Side-chain recognition between a minibinder and universal stress protein A

Target, universal stress protein A from Actinomycetes: MTEQHSPGQSQGFERGTDGPKVIVAGVDGSDSSLRAVAYAAGLARRQRALLAVVYVQPVLAAGTAAGVPVADTTDEIARGLVRDMHEATEQVKDIFEVRWEFHTFRGDAYNGLVTAADQLKADAVVVGASEQAGHRFIGSVAVRLVKAGRWPVTVVP

Starting minibinder, 87 residues: SKEEKEIKKEKKAIKKYVKGLYEALWDLSEDEQLEILSKVLKSYSEKTKYPKSFLFLFKELIKAFGNDDLFFYGLIYFFRLKSRLRQ

Folding the sequences together gives this model.
Amino acid sequence: MTEQHSPGQSQGFERGTDGPKVIVAGVDGSDSSLRAVAYAAGLARRQRALLAVVYVQPVLAAGTAAGVPVADTTDEIARGLVRDMHEATEQVKDIFEVRWEFHTFRGDAYNGLVTAADQLKADAVVVGASEQAGHRFIGSVAVRLVKAGRWPVTVVP
Amino acid sequence: SKEEKEIKKEKKAIKKYVKGLYEALWDLSEDEQLEILSKVLKSYSEKTKYPKSFLFLFKELIKAFGNDDLFFYGLIYFFRLKSRLRQ
Repeated sequence: MTEQHSPGQSQGFERGTDGPKVIVAGVDGSDSSLRAVAYAAGLARRQRALLAVVYVQPVLAAGTAAGVPVADTTDEIARGLVRDMHEATEQVKDIFEVRWEFHTFRGDAYNGLVTAADQLKADAVVVGASEQAGHRFIGSVAVRLVKAGRWPVTVVP
Repeated sequence: SKEEKEIKKEKKAIKKYVKGLYEALWDLSEDEQLEILSKVLKSYSEKTKYPKSFLFLFKELIKAFGNDDLFFYGLIYFFRLKSRLRQ
């Protein structure tokens, strides 16, 4: 586990030192969840917080076609996301620095994110607004997180 | 390899392009620059076959313009590029 504490200098700086120190961003490979990760990366950089990217692997995934194991598919998604994040951050590391970790949890998206946020001691949670086209599906996970009222939640459209 | 040679050519073109872009845009506000630069990133993400070339453009734009909000667009379009190439 990467050290969360930022060694930055506080003299002459703004009051950002009392903001969130761990930002959890939920990702499932969808475009909206990736926008949420990008937004959370910017927040984490500006606040000198740890970005904890959390992928929740479904245990009984809907949409599994006959013959395709769910675990194999989700492992490929998780590995792809880790490679993409690593590739992007390493290319720009010398001019844009954000500390980040990648975590996987099992379960349905909501309960997995709650478990992750609890275990990682999240100060804030960031998720995408919608998985599907159209306005009628404004991220059911996002709505549930907001209703739970346990963390500040940012929903990224 | 052939891919590495193509990427090297794209990177060379990108450096020249970014220099010209800075000369054209340096006196605009950060918001005006951001609007144009995000479209540049979007367009290139839709055209290139090479994630390494895209990340080079992303880095060169941040170096030239120094806009933190450009990082957000760079990551978004990089993820979209990677998604497109997997399909």

The site is formed mainly by two helical stretches of the target, Asp31 to Arg46 and Gly80 to Val92, and by a loop carrying Asp94, Ile95 and Phe96. Nonpolar residues such as Leu34, Ala38, Met85 and Ala88 share this surface with charged ones, including Arg35, Arg45, Asp84 and Glu87. The binder lays its third helix against the region from target Glu87 to Ile95, while its fourth helix meets both helical stretches.

All structures here are predicted, and each verdict on binding is computed from the modelled interface rather than measured. Each mutant is made from the best design so far and compared with it.

1. Phe72Leu is predicted to be harmful. In the starting design, this ring on the binder's fourth helix rests against target Ala38 and Tyr39. Leucine is also nonpolar but is smaller and has no flat face, so it may cover that patch less well. The mutant cannot be placed reliably on the target, which leaves its contacts unknown.

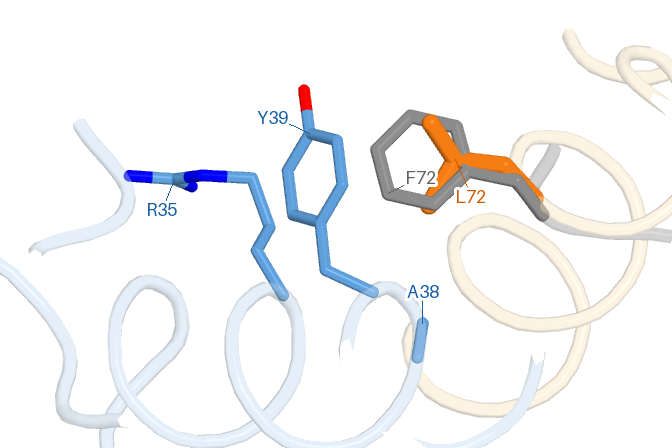
Phe72Leu beside target Arg35, Ala38 and Tyr39, with the old side chain in gray, the new one in orange and target residues in blue. Only one of the repeated predictions is pictured each time, with dashes for its possible hydrogen bonds; only those that persist from model to model count as bonds in the text.

2. Pro51Tyr gives a predicted loss. The proline, in the binder's third helix, only grazes target Glu87, and the mutant has no dependable bound arrangement. So faint a contact explains little. Proline may matter through its restraint on the backbone, or the bulky tyrosine may be hard to accommodate.

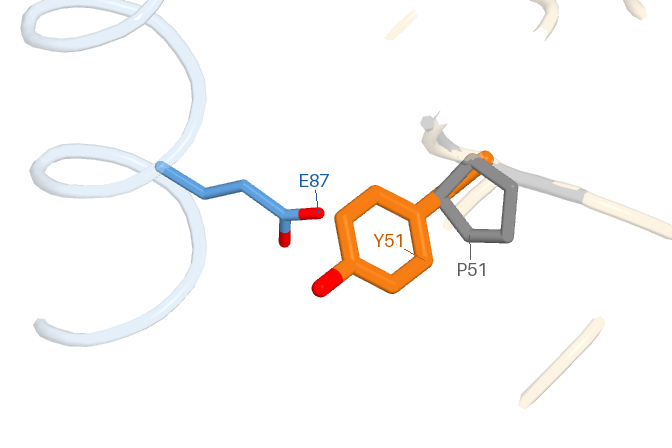
Pro51Tyr near target Glu87, with the mutant laid onto the earlier design's pose.

3. Lys82Met is predicted to destabilize the complex. From the fourth helix, the lysine lies against target Asp84 and forms salt bridges with both Asp84 and Glu87. Methionine offers a similarly long, flexible chain without the charge. The mutant's placement is uncertain, but the loss of pairing with this acidic patch is a reasonable explanation.

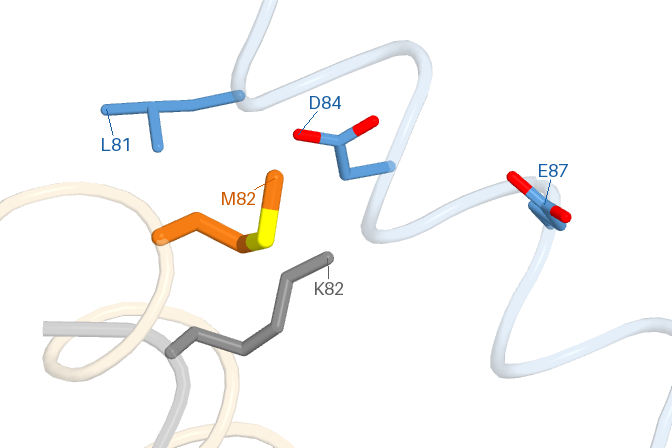
Lys82Met with target Leu81, Asp84 and Glu87.

4. For Phe78Lys, the predicted effect is strongly negative. The phenylalanine, also on the fourth helix, sits against target Asp84, Glu87 and Ala88. Acidic neighbors might seem to invite a lysine, yet no trustworthy complex emerges. The position probably calls for nonpolar packing against the alanine and the carbon portions of the acidic side chains.

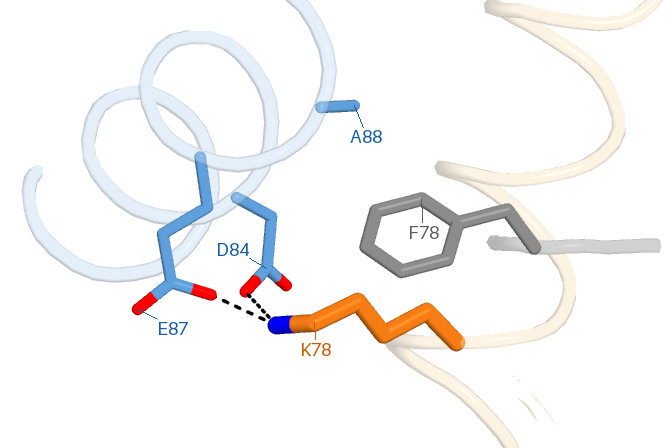
Phe78Lys with target Asp84, Glu87 and Ala88.

5. The Phe79Tyr mutant is less likely to bind, by the model. Binder Phe79 spans the two helical stretches of the target, touching Leu34 on one and Asp84 and Met85 on the other. Tyrosine adds only a hydroxyl, which may lack room or a hydrogen-bond partner there. With no reliable structure for the mutant complex, this remains an inference.

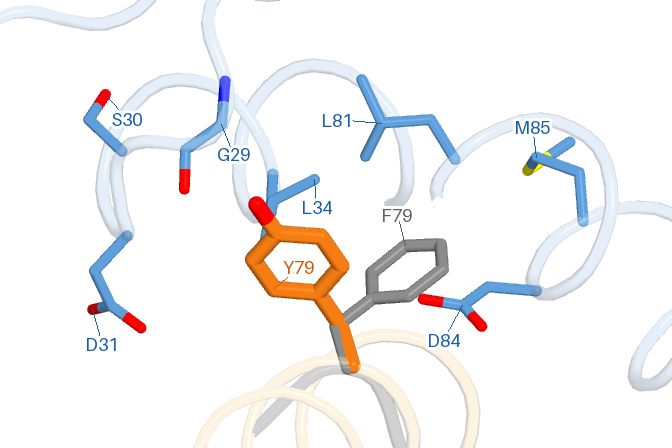
Phe79Tyr laid onto the earlier design's pose, among target residues including Asp31, Leu34, Asp84 and Met85.

6. Phe79Ile is a predicted loss as well. Isoleucine keeps the nonpolar character, but it is shorter and branches close to the backbone, so it may fail to reach across target Leu34 and Met85. Its own contacts cannot be assigned with confidence. Together, the two swaps suggest that this position prefers the shape of an unsubstituted ring.

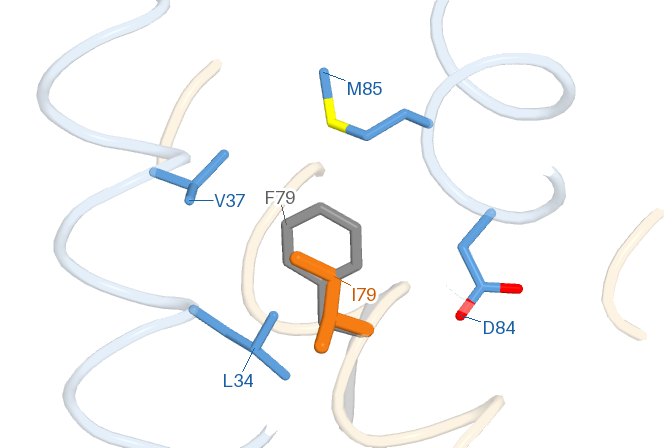
Phe79Ile laid onto the earlier design's pose, with target Leu34, Val37, Asp84 and Met85.

7. Leu75Asn is predicted to be very harmful. The leucine projects from the fourth helix onto target Ala38, whose methyl group offers nothing to a polar amide. No convincing binding geometry is found for the mutant. Lost hydrophobic packing is a likely cause, perhaps compounded by asparagine's weak tendency to form helices.

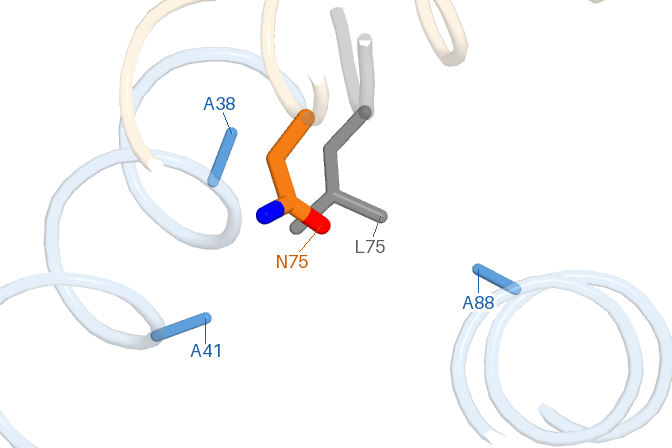
Leu75Asn with target Ala38, Ala41 and Ala88.

8. Ile62Tyr is predicted to stabilize the complex. The isoleucine, on the third helix, touches Ile95 in the target's loop. Tyrosine preserves that contact and also makes a hydrogen bond to target Arg45. The benefit plausibly comes from a longer side chain that combines a packing surface with a polar tip. This mutant replaces the starting sequence as the best design so far.

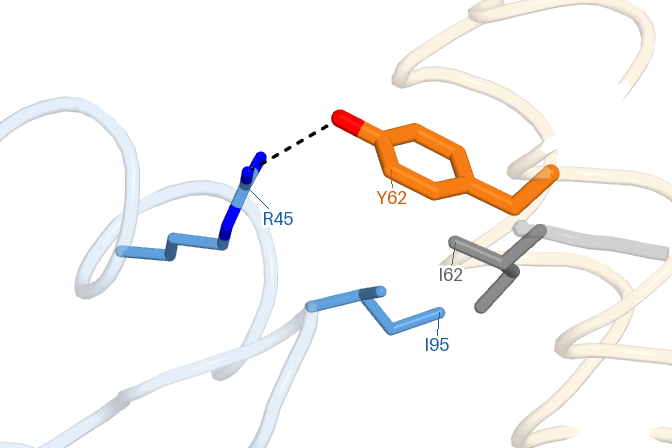
Ile62Tyr with target Arg45 and Ile95.

9. Ile76Glu is predicted to be harmless, with no clear gain either. Both side chains lean from the fourth helix against target Arg35. Although glutamate brings the opposite charge to the arginine, no salt bridge appears in the model, so proximity alone does not ensure pairing. The best design so far keeps its isoleucine.

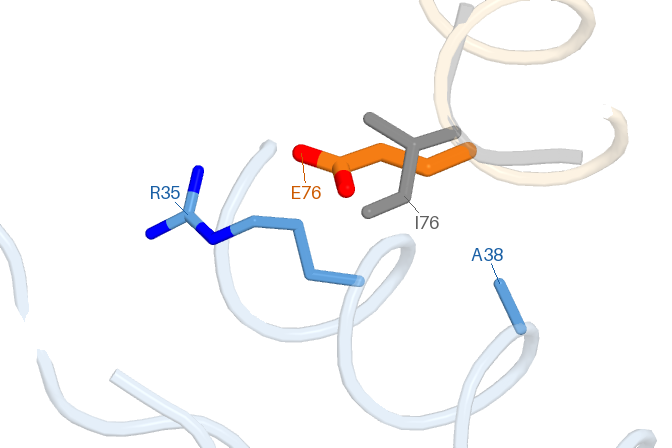
Ile76Glu with target Arg35 and Ala38.

10. Leu75His has a negative predicted effect. Histidine still meets target Ala38 and reaches Phe96 too, but other contacts give way: binder Leu55 leaves target Ala88, binder Phe79 leaves target Met85, and binder Tyr62 loses its hydrogen bond to target Arg45. A rigid, polar ring may disturb the seating of the helices. As with asparagine, the result suggests a need for a nonpolar residue, and leucine stays.

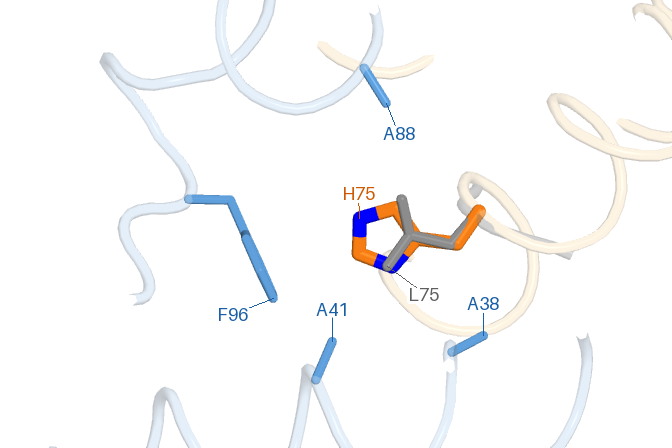
Leu75His with target Ala38, Ala41, Ala88 and Phe96.

11. With Leu41Ile, the design is less likely to bind, by the model. This residue belongs to the binder's second helix and makes no lasting contact with the target in either form, yet the binder shifts on the site. Direct contacts do not explain the loss. The altered branching may act through packing within the binder itself.

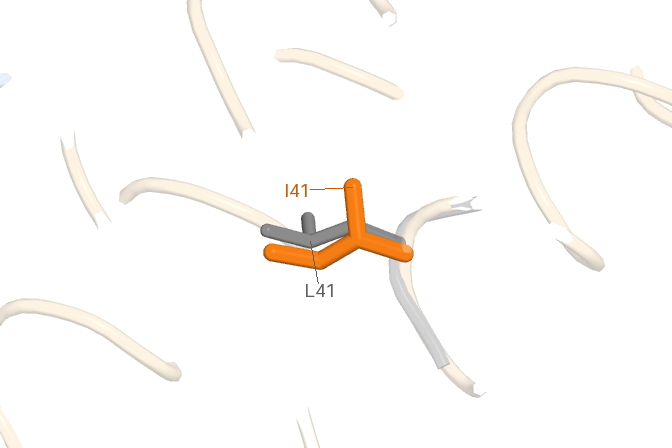
Leu41Ile with the old binder laid onto the new pose and no target residue near enough to draw.

12. Ser83Lys brings a predicted gain. The short serine, late in the fourth helix, has no persistent partner on the target. Lysine reaches far enough to form a salt bridge with target Asp31 and a hydrogen bond to the backbone of Gly29. These appear to outweigh the losses elsewhere: the hydrogen bond from binder Tyr62 to target Arg45, and the contact of binder Lys63 with target Ile95. The best design so far now carries Ile62Tyr+Ser83Lys.

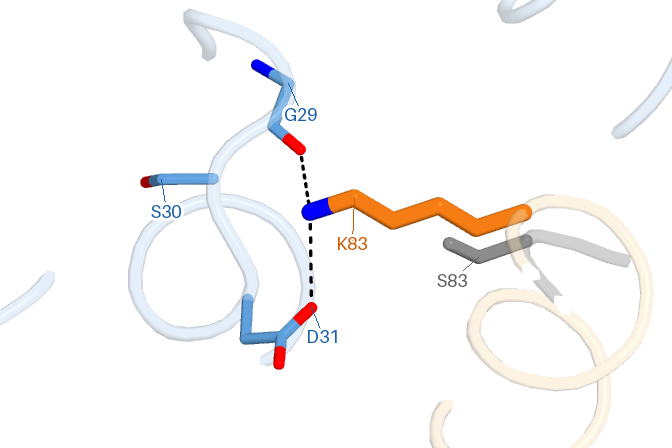
Ser83Lys with target Gly29, Ser30 and Asp31.

13. Phe78Tyr is predicted to destabilize the complex severely. The ring still lies on target Asp84, Glu87 and Ala88, and the tyrosine adds a hydrogen bond to Glu87. Binder Phe71 also picks up target Ala41, and binder Lys82 gains a salt bridge with target Asp84. These contacts do not account for the outcome. One possibility is that stripping water from the hydroxyl costs more than its bond repays, which would fit the poor prediction for the polar lysine here. Phenylalanine is retained.

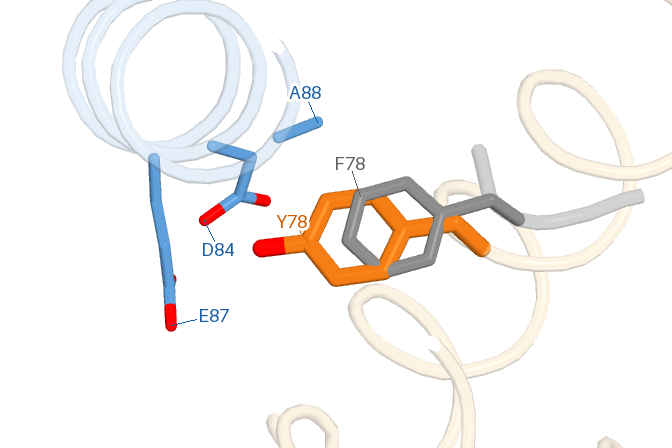
Phe78Tyr with target Asp84, Glu87 and Ala88.

14. Phe71Met is predicted to be harmful. Like the ring it replaces on the fourth helix, methionine touches target Ile95 and Phe96. The third helix meanwhile changes partners: binder Leu55 gains target Val92 as binder Lys59 loses it, and binder Lys63 meets target Ile95 and forms a salt bridge with Asp94. Nothing in this exchange clearly explains the loss, and the swap is dropped.

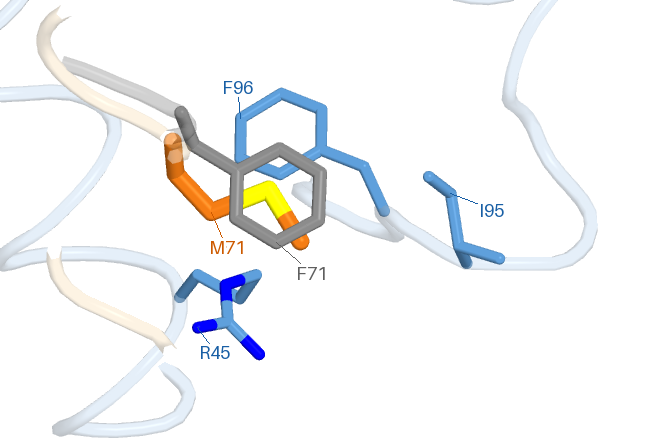
Phe71Met with target Arg45, Ile95 and Phe96.

15. Ile76Tyr gives a large predicted gain. Where isoleucine touches target Arg35 and Ala38, tyrosine lies against Leu34 and Arg35 and forms a hydrogen bond to the arginine. Further along the helix, new packing joins binder Phe79 to target Val37, binder Arg80 to target Asp31, and binder Arg86 to target Gly80. Binder Arg80 also no longer sits near the like charge of target Arg35. A broad ring with a polar tip seems to seat this helix better than either isoleucine or glutamate does. The swap is carried forward with Ile62Tyr+Ser83Lys.

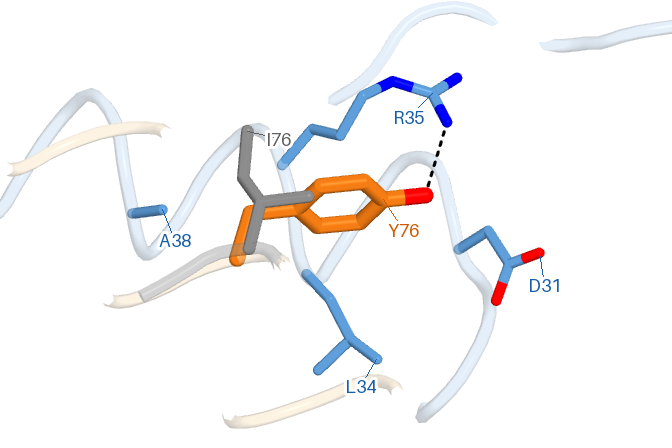
Ile76Tyr with target Asp31, Leu34, Arg35 and Ala38.

16. Phe71Gly leaves predicted binding about the same. In the best design so far, the ring covers target Ala41, Gly42 and Phe96, whereas glycine only brushes Phe96. The contacts do not explain why removing the side chain is tolerated when methionine is unfavorable. The two swaps are made in different backgrounds, however, and binder Tyr76 may lessen the reliance on this position. Glycine is not adopted.

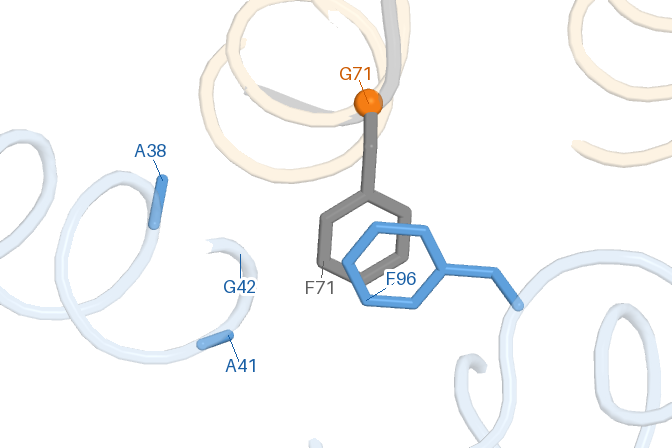
Phe71Gly with target Ala38, Ala41, Gly42 and Phe96.

17. For Phe71Tyr, the predicted effect is neutral. Tyrosine meets the same target residues as phenylalanine, Ala41, Gly42 and Phe96, and adds no hydrogen bond to the target. This again suggests a permissive position in the present background. The best design so far is unchanged.

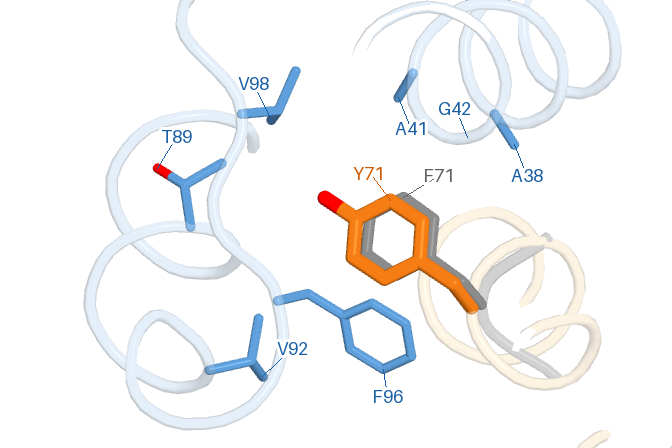
Phe71Tyr among target residues including Ala41, Gly42, Val92 and Phe96.

The best design overall is mutant 15, which carries Ile62Tyr+Ile76Tyr+Ser83Lys. By the model, it is far more likely to bind than the starting design, and its interface is predicted with confidence.

Final sequence: SKEEKEIKKEKKAIKKYVKGLYEALWDLSEDEQLEILSKVLKSYSEKTKYPKSFLFLFKELYKAFGNDDLFFYGLYYFFRLKKRLRQ

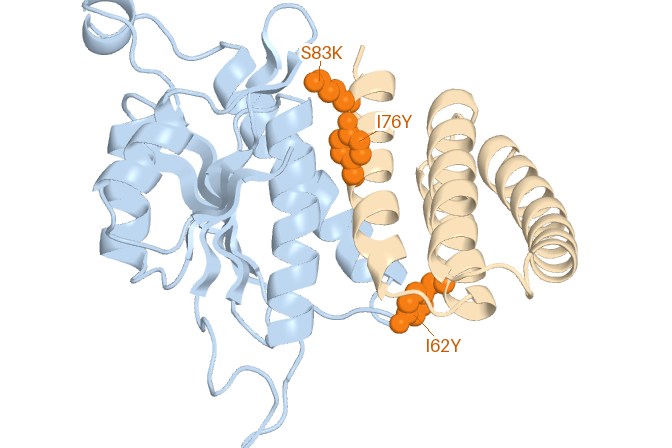
The whole final complex, with the target in pale blue, the binder in pale orange and the side chains that differ from the start as orange spheres.

Against this target, the predictions favor a nonpolar core on the binder's fourth helix: Phe72 on target Ala38 and Tyr39, Leu75 on target Ala38, Phe78 on target Ala88 and its acidic neighbors, and Phe79 across target Leu34 and Met85. Tyrosine is favored at binder position 76, where it both packs and hydrogen bonds with target Arg35 and gives the largest predicted gain. It is also preferred to isoleucine at binder position 62, against target Ile95, although its hydrogen bond to target Arg45 is absent from the final model.

Around that core, the predictions favor long, positive side chains facing the target's acids, notably binder Lys82 toward target Asp84 and Glu87, and binder Lys83 toward target Asp31. The final model also pairs binder Lys59 and Lys63 with target Asp94, and binder Asp68 and Asp69 with target Arg45 and Arg46, though no swap tests these pairs.

The predictions argue most strongly against polar groups at binder positions 75 and 78, even when a swap adds contacts. They also disfavor smaller aliphatic residues at 72 and 79, a hydroxyl at 79, loss of the charge at 82, and the swaps Pro51Tyr and Leu41Ile outside the main contact surface. Binder position 71 accepts glycine or tyrosine with Tyr76 present, but methionine is a predicted loss in the earlier background, and no replacement tried improves on phenylalanine.